# Mutating a minibinder against a Streptomyces DUF4259 domain-containing protein

Target, a DUF4259 domain-containing protein from Streptomyces: MAHWVAGQIADGSLDPAVGTHLIWADIAYDLGYPVELEPLVHCAHNLDGWEESWGVSVEELNGEAVEAAKQFLSKGSAVGAGD

Starting minibinder: SNRRAKRRAIEVVKELLELHEKFKDNPEGLAEFASRVKPKAAELRELVKKVAKSADALDVLLKHIDALVHEAKNGKGALFEAAARAILRRVRQQ

Modelled complex:
């Protein structure tokens, strides 16, 4: 499930805020925060409730989420690939 | 009132951020940091039950608080700070 969601973030078919929330709240939370998901969890926290302009744009945060998703996919995470 | 719980929740999150700032450059203080986070997180859990306007909002807040405690225990300071700031934004939005 994490691999599927990360793929949709990376290819632009899923809003990074929505996708990272699913990865954090539904997958990492239940799995005890596997280290390979930490960059995506970090993105989820940063994007959650974002509505303001103190230093970092939402566009930058979205770009970071896309890059984190690509890095996760490139590593072939056991969470998403272990079937 | 819910207004008082909201003000106190904001204070507690700010106290958590101050603790993080105090301990972020002291890796030998990790256990003490985590031990000081625990009671504040417990208070924050009770406060968000009064503050959240929906079951979905409460679930997200509680999951952030659980993440924050885990991140404190495991020395994940950047994740801890991000979780605390997410809680702050969400509480203010209630």
């Amino acid at each position: 499930m994490a691999h599927w969601v990360a793929g949709q973030i990376a290819d632009g078919s899923l809003d990074p805020a929505v996708g990272t929330h699913l990865i954090w709240a539904d997958i990492a939370y239940d799995l005890g925060y596997p280290v390979e998901l930490e960059p995506l969890v970090h993105c989820a926290h940063n994007l959650d409730g974002w509505e303001e302009s103190w230093g970092v744009s939402v566009e930058e945060l979205n770009g970071e989420a896309v890059e984190a998703a690509k890095q996760f996919l490139s590593k072939g995470s056991a969470v998403g690939a272990g079937d | 009132s819910n207004r008082r719980a909201k003000r106190r929740a904001i204070e507690v999150v700010k106290e958590l951020l101050e603790l993080h700032e105090k301990f972020k450059d002291n890796p030998e203080g990790l256990a003490e940091f985590a031990s000081r986070v625990k009671p504040k997180a417990a208070e924050l859990r009770e406060l968000v039950k009064k503050v959240a306007k929906s079951a979905d909002a409460l679930d997200v807040l509680l999951k952030h608080i659980d993440a924050l405690v885990h991140e404190a225990k495991n020395g994940k300071g950047a994740l801890f700070e991000a979780a605390a700031r997410a809680i702050l934004r969400r509480v203010r939005q209630q």

All structures were computer models, and every effect on binding was predicted from them rather than measured.

## Mutant 1

E71Y/L79F ranked higher than the starting design and became the current lead. On binder helix 3, Tyr71 kept the glutamate's hydrogen bond to target His45 and added packing against His45 and Tyr33, plausibly a better match for those rings. On helix 4, Phe79 still lay against target Glu38 and His42 but lost the leucine's contact with Val41.

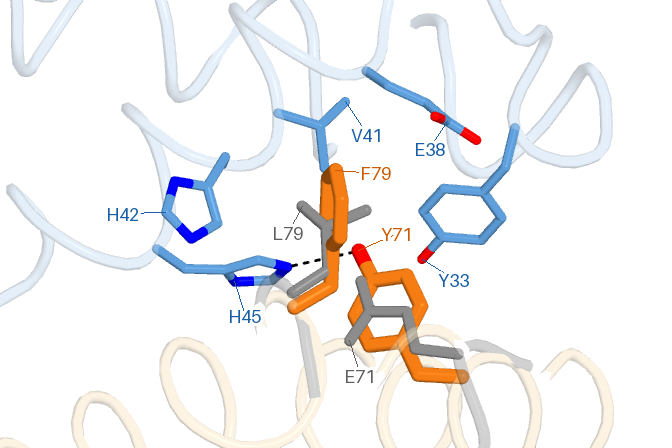
L79F and E71Y beside target Tyr33, Glu38, Val41, His42 and His45, with old side chains gray, new ones orange and target residues blue. Here and below, any dashes link polar atoms that lie close in one sampled model; the text counts only contacts that most of the models share.

## Mutant 2

K63L/H64N/Q93D ranked far below the current lead. No reliable pose emerged. On helix 3, Lys63 had bonded to the backbone of target Ala25, and His64 to His45 and Asp48. Leucine cannot make that side-chain bond, and Asp93 on helix 4 may have been repelled by target Glu51, a partner of the old glutamine.

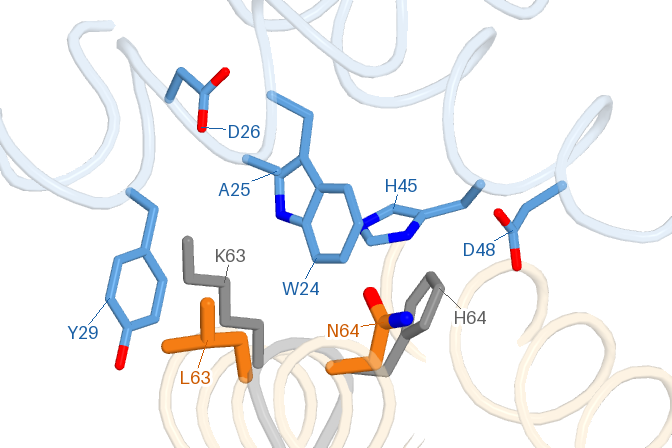
K63L and H64N overlaid on the earlier pose, near target Trp24, Ala25, Tyr29, His45 and Asp48.

## Mutant 3

Predicted binding was much weaker with D66S/A83K/R90L, and the model could not place the binder confidently. The changes removed Asp66, hydrogen-bonded to target Tyr29, and Arg90, salt-bridged to target Asp48. They also put a long lysine where Ala83 had sat against target His45. Any of these could have been responsible.

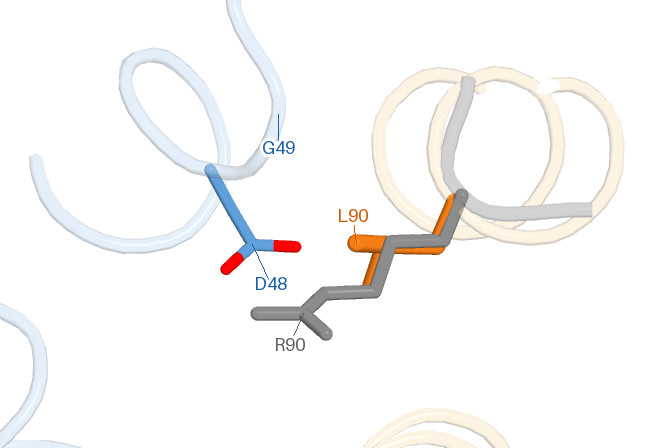
R90L overlaid on the earlier pose, beside target Asp48 and Gly49.

## Mutant 4

A67I/A83L ranked lower. Ala67 on helix 3 had only grazed the target, whereas isoleucine reached Trp24, Ala25 and Tyr29; Leu83 added Trp24 to its His45 contact. But the binder shifted, and its Lys63 stopped packing on Trp24 and Tyr29. The extra bulk seems to have displaced existing contacts.

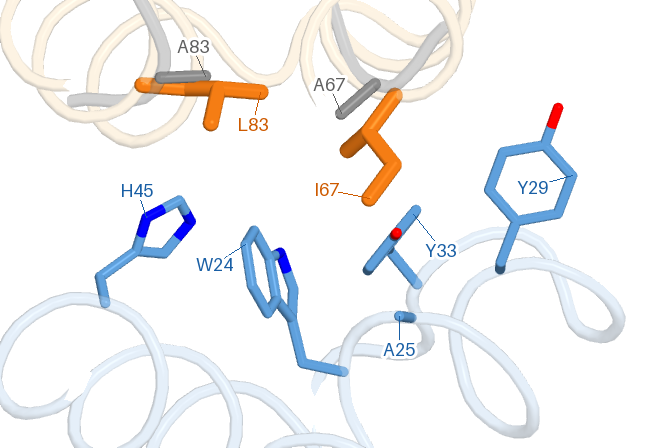
A67I and A83L near target Trp24, Ala25, Tyr29, Tyr33 and His45, with the old binder overlaid on the new pose.

## Mutant 5

Y71W/A83V/A86V also weakened predicted binding. Trp71 kept the hydrogen bond to target His45 but traded packing there for Glu38 and Val41. Both helix 4 valines touched His45, and Val86 reached Asp48, while binder Arg90 lost its packing on that aspartate. Crowding around His45 was a possible cause.

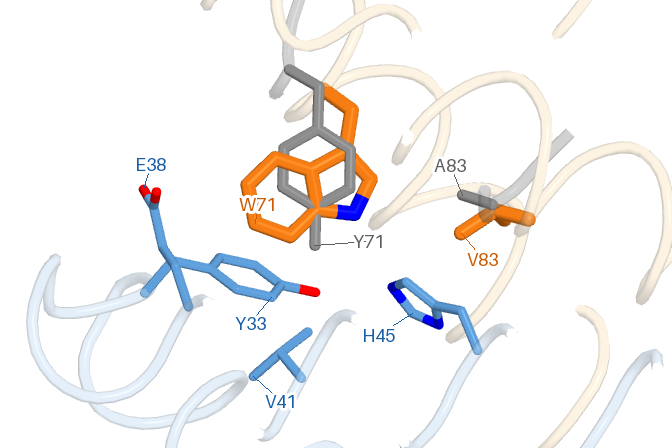
Y71W and A83V with target Tyr33, Glu38, Val41 and His45.

## Mutant 6

With Y71R/A82L, the ranking fell sharply. The pose was too uncertain to interpret. Arginine replaced the ring that had packed on target Tyr33 and His45, and leucine may have been too large for position 82, where alanine had rested against His45 from helix 4.

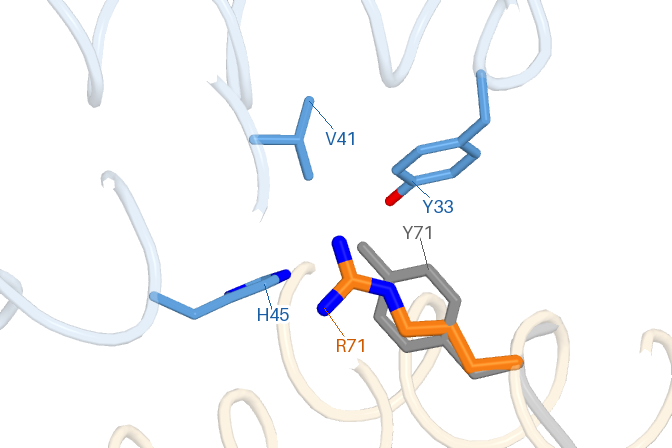
Y71R overlaid on the earlier pose, near target Tyr33, Val41 and His45.

## Mutant 7

K63F/A67Y/Y71V ranked much lower. Phe63 still covered target Trp24 and Tyr29 but could not bond to the Ala25 backbone. Tyr67 reached target Tyr33, Val41 and His45, while Val71 made no lasting contact and binder Ala83 came off His45. A ring one helical turn earlier apparently did not make up for these losses.

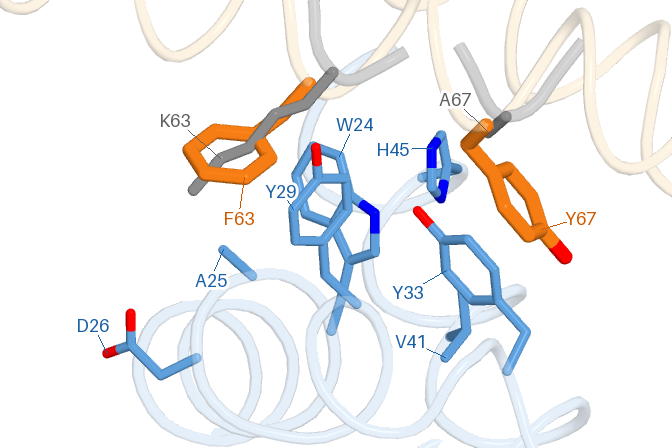
K63F and A67Y among target Trp24, Ala25, Tyr29, Tyr33, Val41 and His45.

## Mutant 8

A67L/F79Y/R90N gave far weaker predicted binding. Leu67 gained packing on target Tyr33, and Tyr79 kept the phenylalanine's partners. Asn90 hydrogen-bonded to target Asp48, but a neutral amide cannot replace a salt bridge. Binder Asp66 also lost its hold on Tyr29, so both interface helices gave up polar interactions.

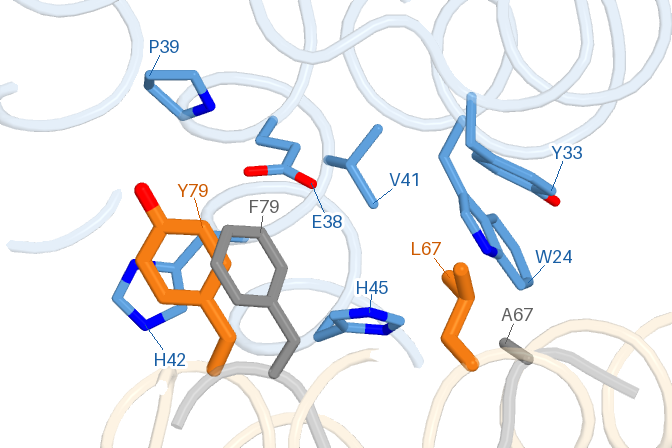
F79Y and A67L near target Trp24, Tyr33, Glu38, Val41, His42 and His45.

## Mutant 9

F79A/R89A ranked below the current lead. Ala79 was too short to pack on target Glu38 and His42. Further along helix 4, Arg89 had hydrogen-bonded to the backbone of target His45, Asn46 and Asp48 and lain against Gly49 and Trp54. Arginine suits such a cluster of carbonyls, whereas alanine hardly reached the surface.

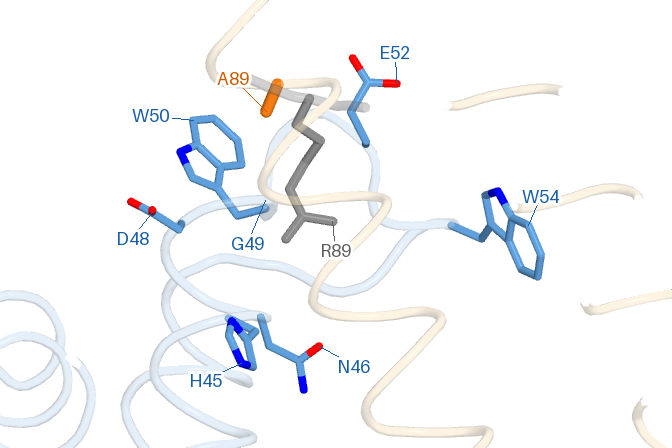
R89A beside target His45, Asn46, Asp48, Gly49 and Trp54.

## Mutant 10

Predicted binding was much weaker for K63Y/A82K, which had no dependable pose. Tyrosine may have been unable to copy the way the flexible Lys63 lay along target Trp24 and Tyr29 while bonding to Ala25. Lys82 again enlarged an alanine facing target His45.

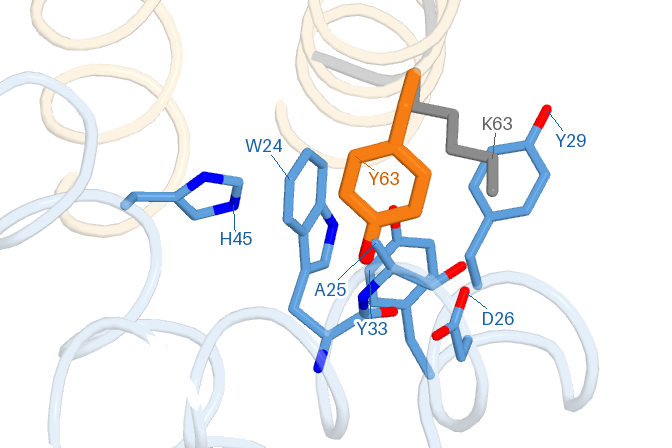
K63Y overlaid on the earlier pose, near target Trp24, Ala25, Tyr29 and Tyr33.

## Mutant 11

A67F/H70E/F79Y ranked far lower, and its placement was uncertain. On helix 3, glutamate replaced the His70 ring that had packed on target Tyr33, bringing negative charge toward an acidic protein. Phe67 added bulk nearby, and Tyr79 added a hydroxyl near target Glu38. Their effects could not be separated.

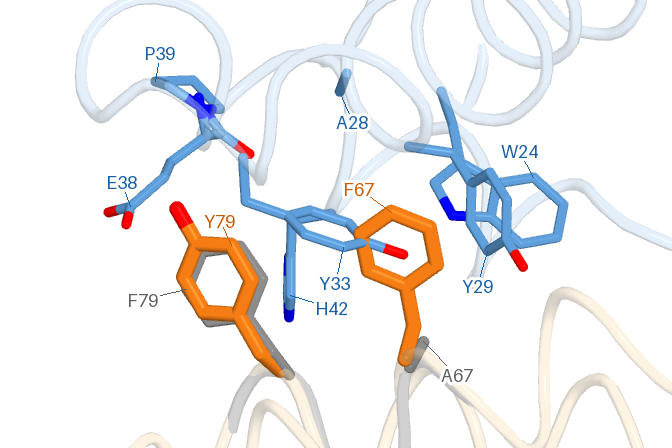
F79Y and A67F overlaid on the earlier pose, near target Trp24, Tyr29, Tyr33, Glu38 and His42.

## Mutant 12

H64L/A86F/R90L dropped far down the ranking. The model found no convincing arrangement. His64 and Arg90 had both made polar contacts with target Asp48, and Ala86 had sat just beside it. Surrounding that carboxylate with hydrophobic side chains would probably leave its charge unsatisfied.

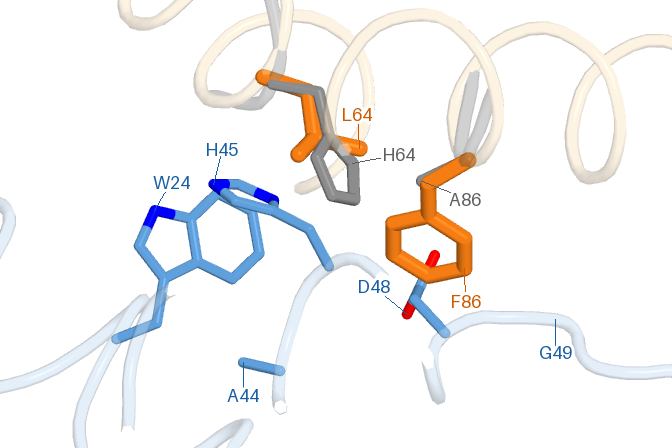
H64L and A86F overlaid on the earlier pose, near target Trp24, His45 and Asp48.

## Mutant 13

For V60A/A78S/R90H, predicted binding was far weaker. Ser78 on helix 4 gained hydrogen bonding to target His42, but Ala60 on helix 3 lost the valine's packing on His21 and Trp24. His90, shorter than arginine and mostly uncharged, only brushed target Asp48. These losses presumably outweighed the gain.

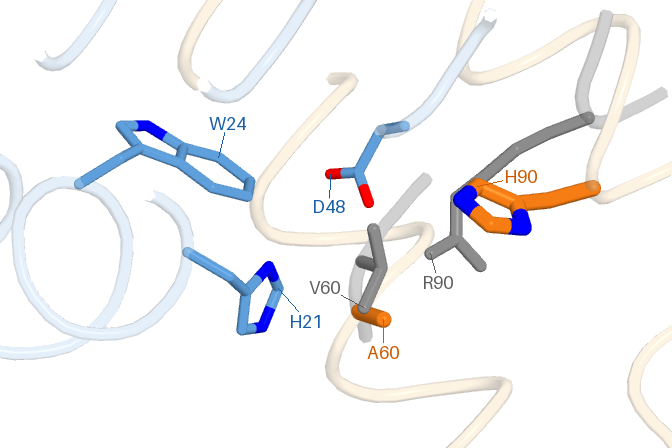
R90H and V60A with target His21, Trp24 and Asp48.

## Mutant 14

H70W/A83Q ranked much lower. Trp70 still packed on target Tyr33, and Gln83 added a hydrogen bond to His45. Binder Ala67 gained contact with Trp24, while Val60 lost His21. These modest differences did not explain so large a drop.

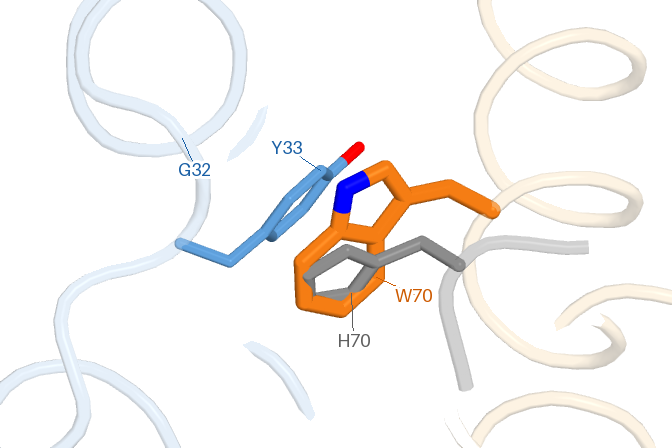
H70W beside target Gly32 and Tyr33.

## Mutant 15

H64K/Q93K ranked about level with the current lead and was not kept. Lys64 retained packing on target Trp24 and Asp48 and the hydrogen bond to His45, and formed a salt bridge with Asp48. Lys93 kept the bond to the target's Gly49 backbone but lost Glu51. The changes may have cancelled, or each mattered little.

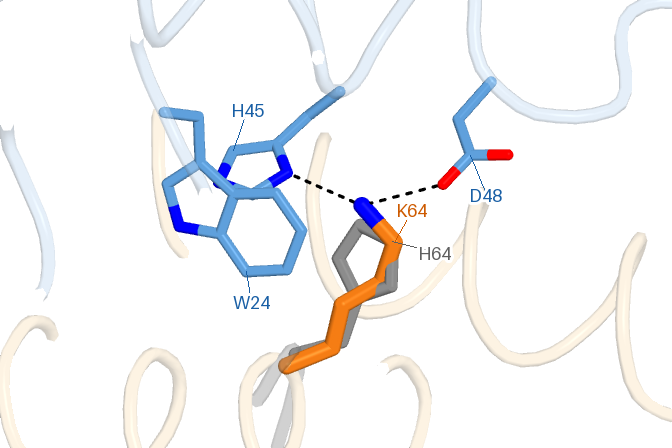
H64K with target Trp24, His45 and Asp48.

## Mutant 16

A57T/H64K/F79L strengthened predicted binding, and this mutant became the current lead. Lys64 again paired with target Asp48, now with binder Gln93 retained. The restored Leu79 regained target Val41, and the binder's loop residue Lys76 recovered its packing on Glu38. Position 57 on helix 3 made no stable contact before or after. The salt bridge and leucine's fit were plausible contributors, though neither was tested alone.

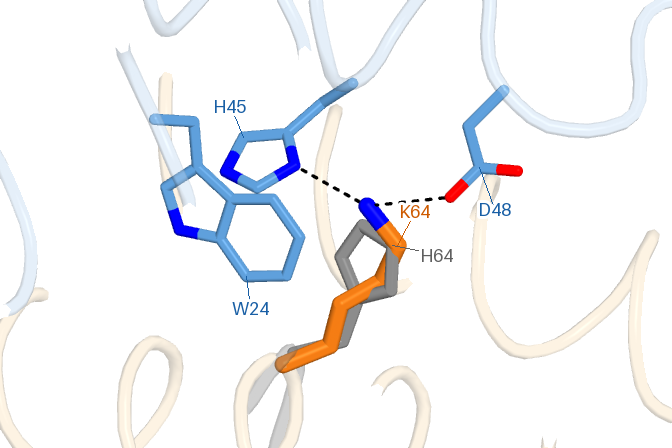
H64K among target Trp24, His45 and Asp48.

## Mutant 17

A67I/L79K ranked far below the new lead, with no trustworthy pose. Leu79 had covered target Glu38, Val41 and His42, a patch that may favor a hydrophobic side chain despite the glutamate. Ile67 had also appeared in mutant 4, where the binder shifted, so lysine could not take all the blame.

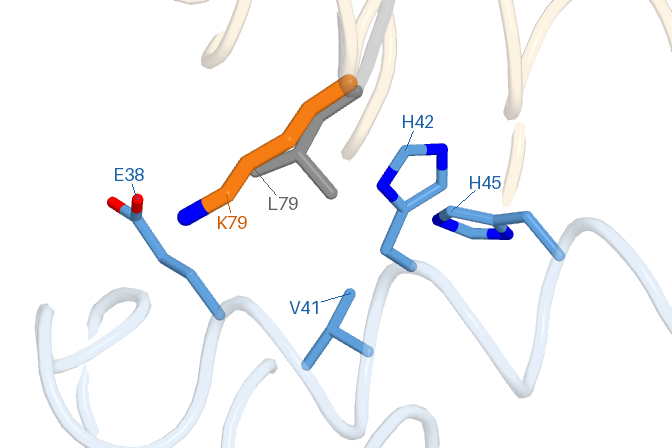
L79K overlaid on the earlier pose, beside target Glu38, Val41, His42 and His45.

## Mutant 18

Predicted binding was weaker with K63G/K76H/L79V. Gly63 gave up the lysine's bond to target Ala25 and its packing on Tyr29, and scarcely met Trp24. His76 still touched target Glu38 but made no salt bridge, and the shorter Val79 missed Val41. Each change thus thinned the interface.

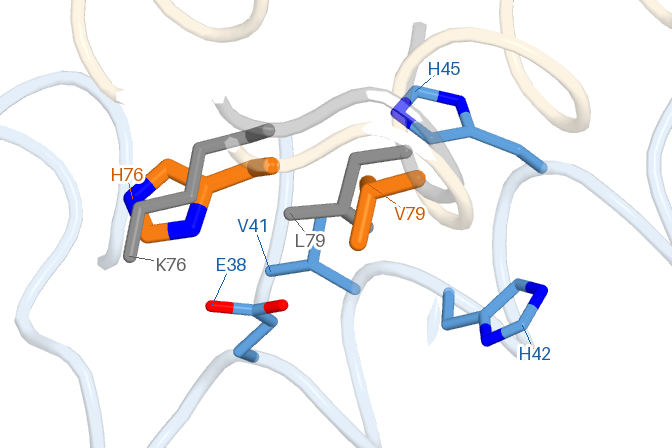
L79V and K76H with target Glu38, Val41, His42 and His45.

## The final design and what the target wants

Mutant 16 was the best overall. It carried A57T/H64K/E71Y, had a confidently modelled interface and ranked far above the starting design.

Final sequence: SNRRAKRRAIEVVKELLELHEKFKDNPEGLAEFASRVKPKAAELRELVKKVAKSADTLDVLLKKIDALVHYAKNGKGALFEAAARAILRRVRQQ

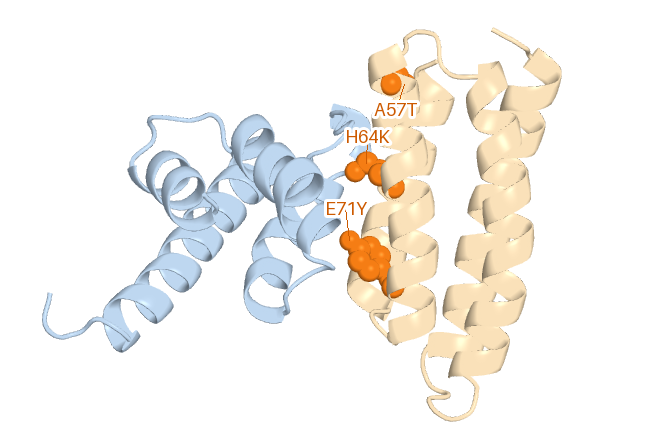
The whole final complex, with the target pale blue, the binder pale orange and side chains that differ from the start as orange spheres.

The predictions favored binder helices 3 and 4 enclosing target His45, with positive charges meeting the nearby acids: Lys64 and Arg90 at Asp48, and Lys76 at Glu38. Arg89 and Gln93 supplied hydrogen bonds to the target backbone around Asp48 and Gly49. Position 71 did best with tyrosine, which both packed on and bonded to His45, and position 79 with a medium-sized hydrophobic residue, leucine. Along target Trp24, Tyr29 and Tyr33, the preferred binder residues were Val60, Lys63, Asp66 and His70.

The models argued against enlarging the binder's alanines at 67, 82, 83 and 86, replacing Lys63, or removing the charge at 90. Every mutant that did so ranked lower, even when it gained contacts. Because changes always came in groups, these preferences are inferences from recurring patterns.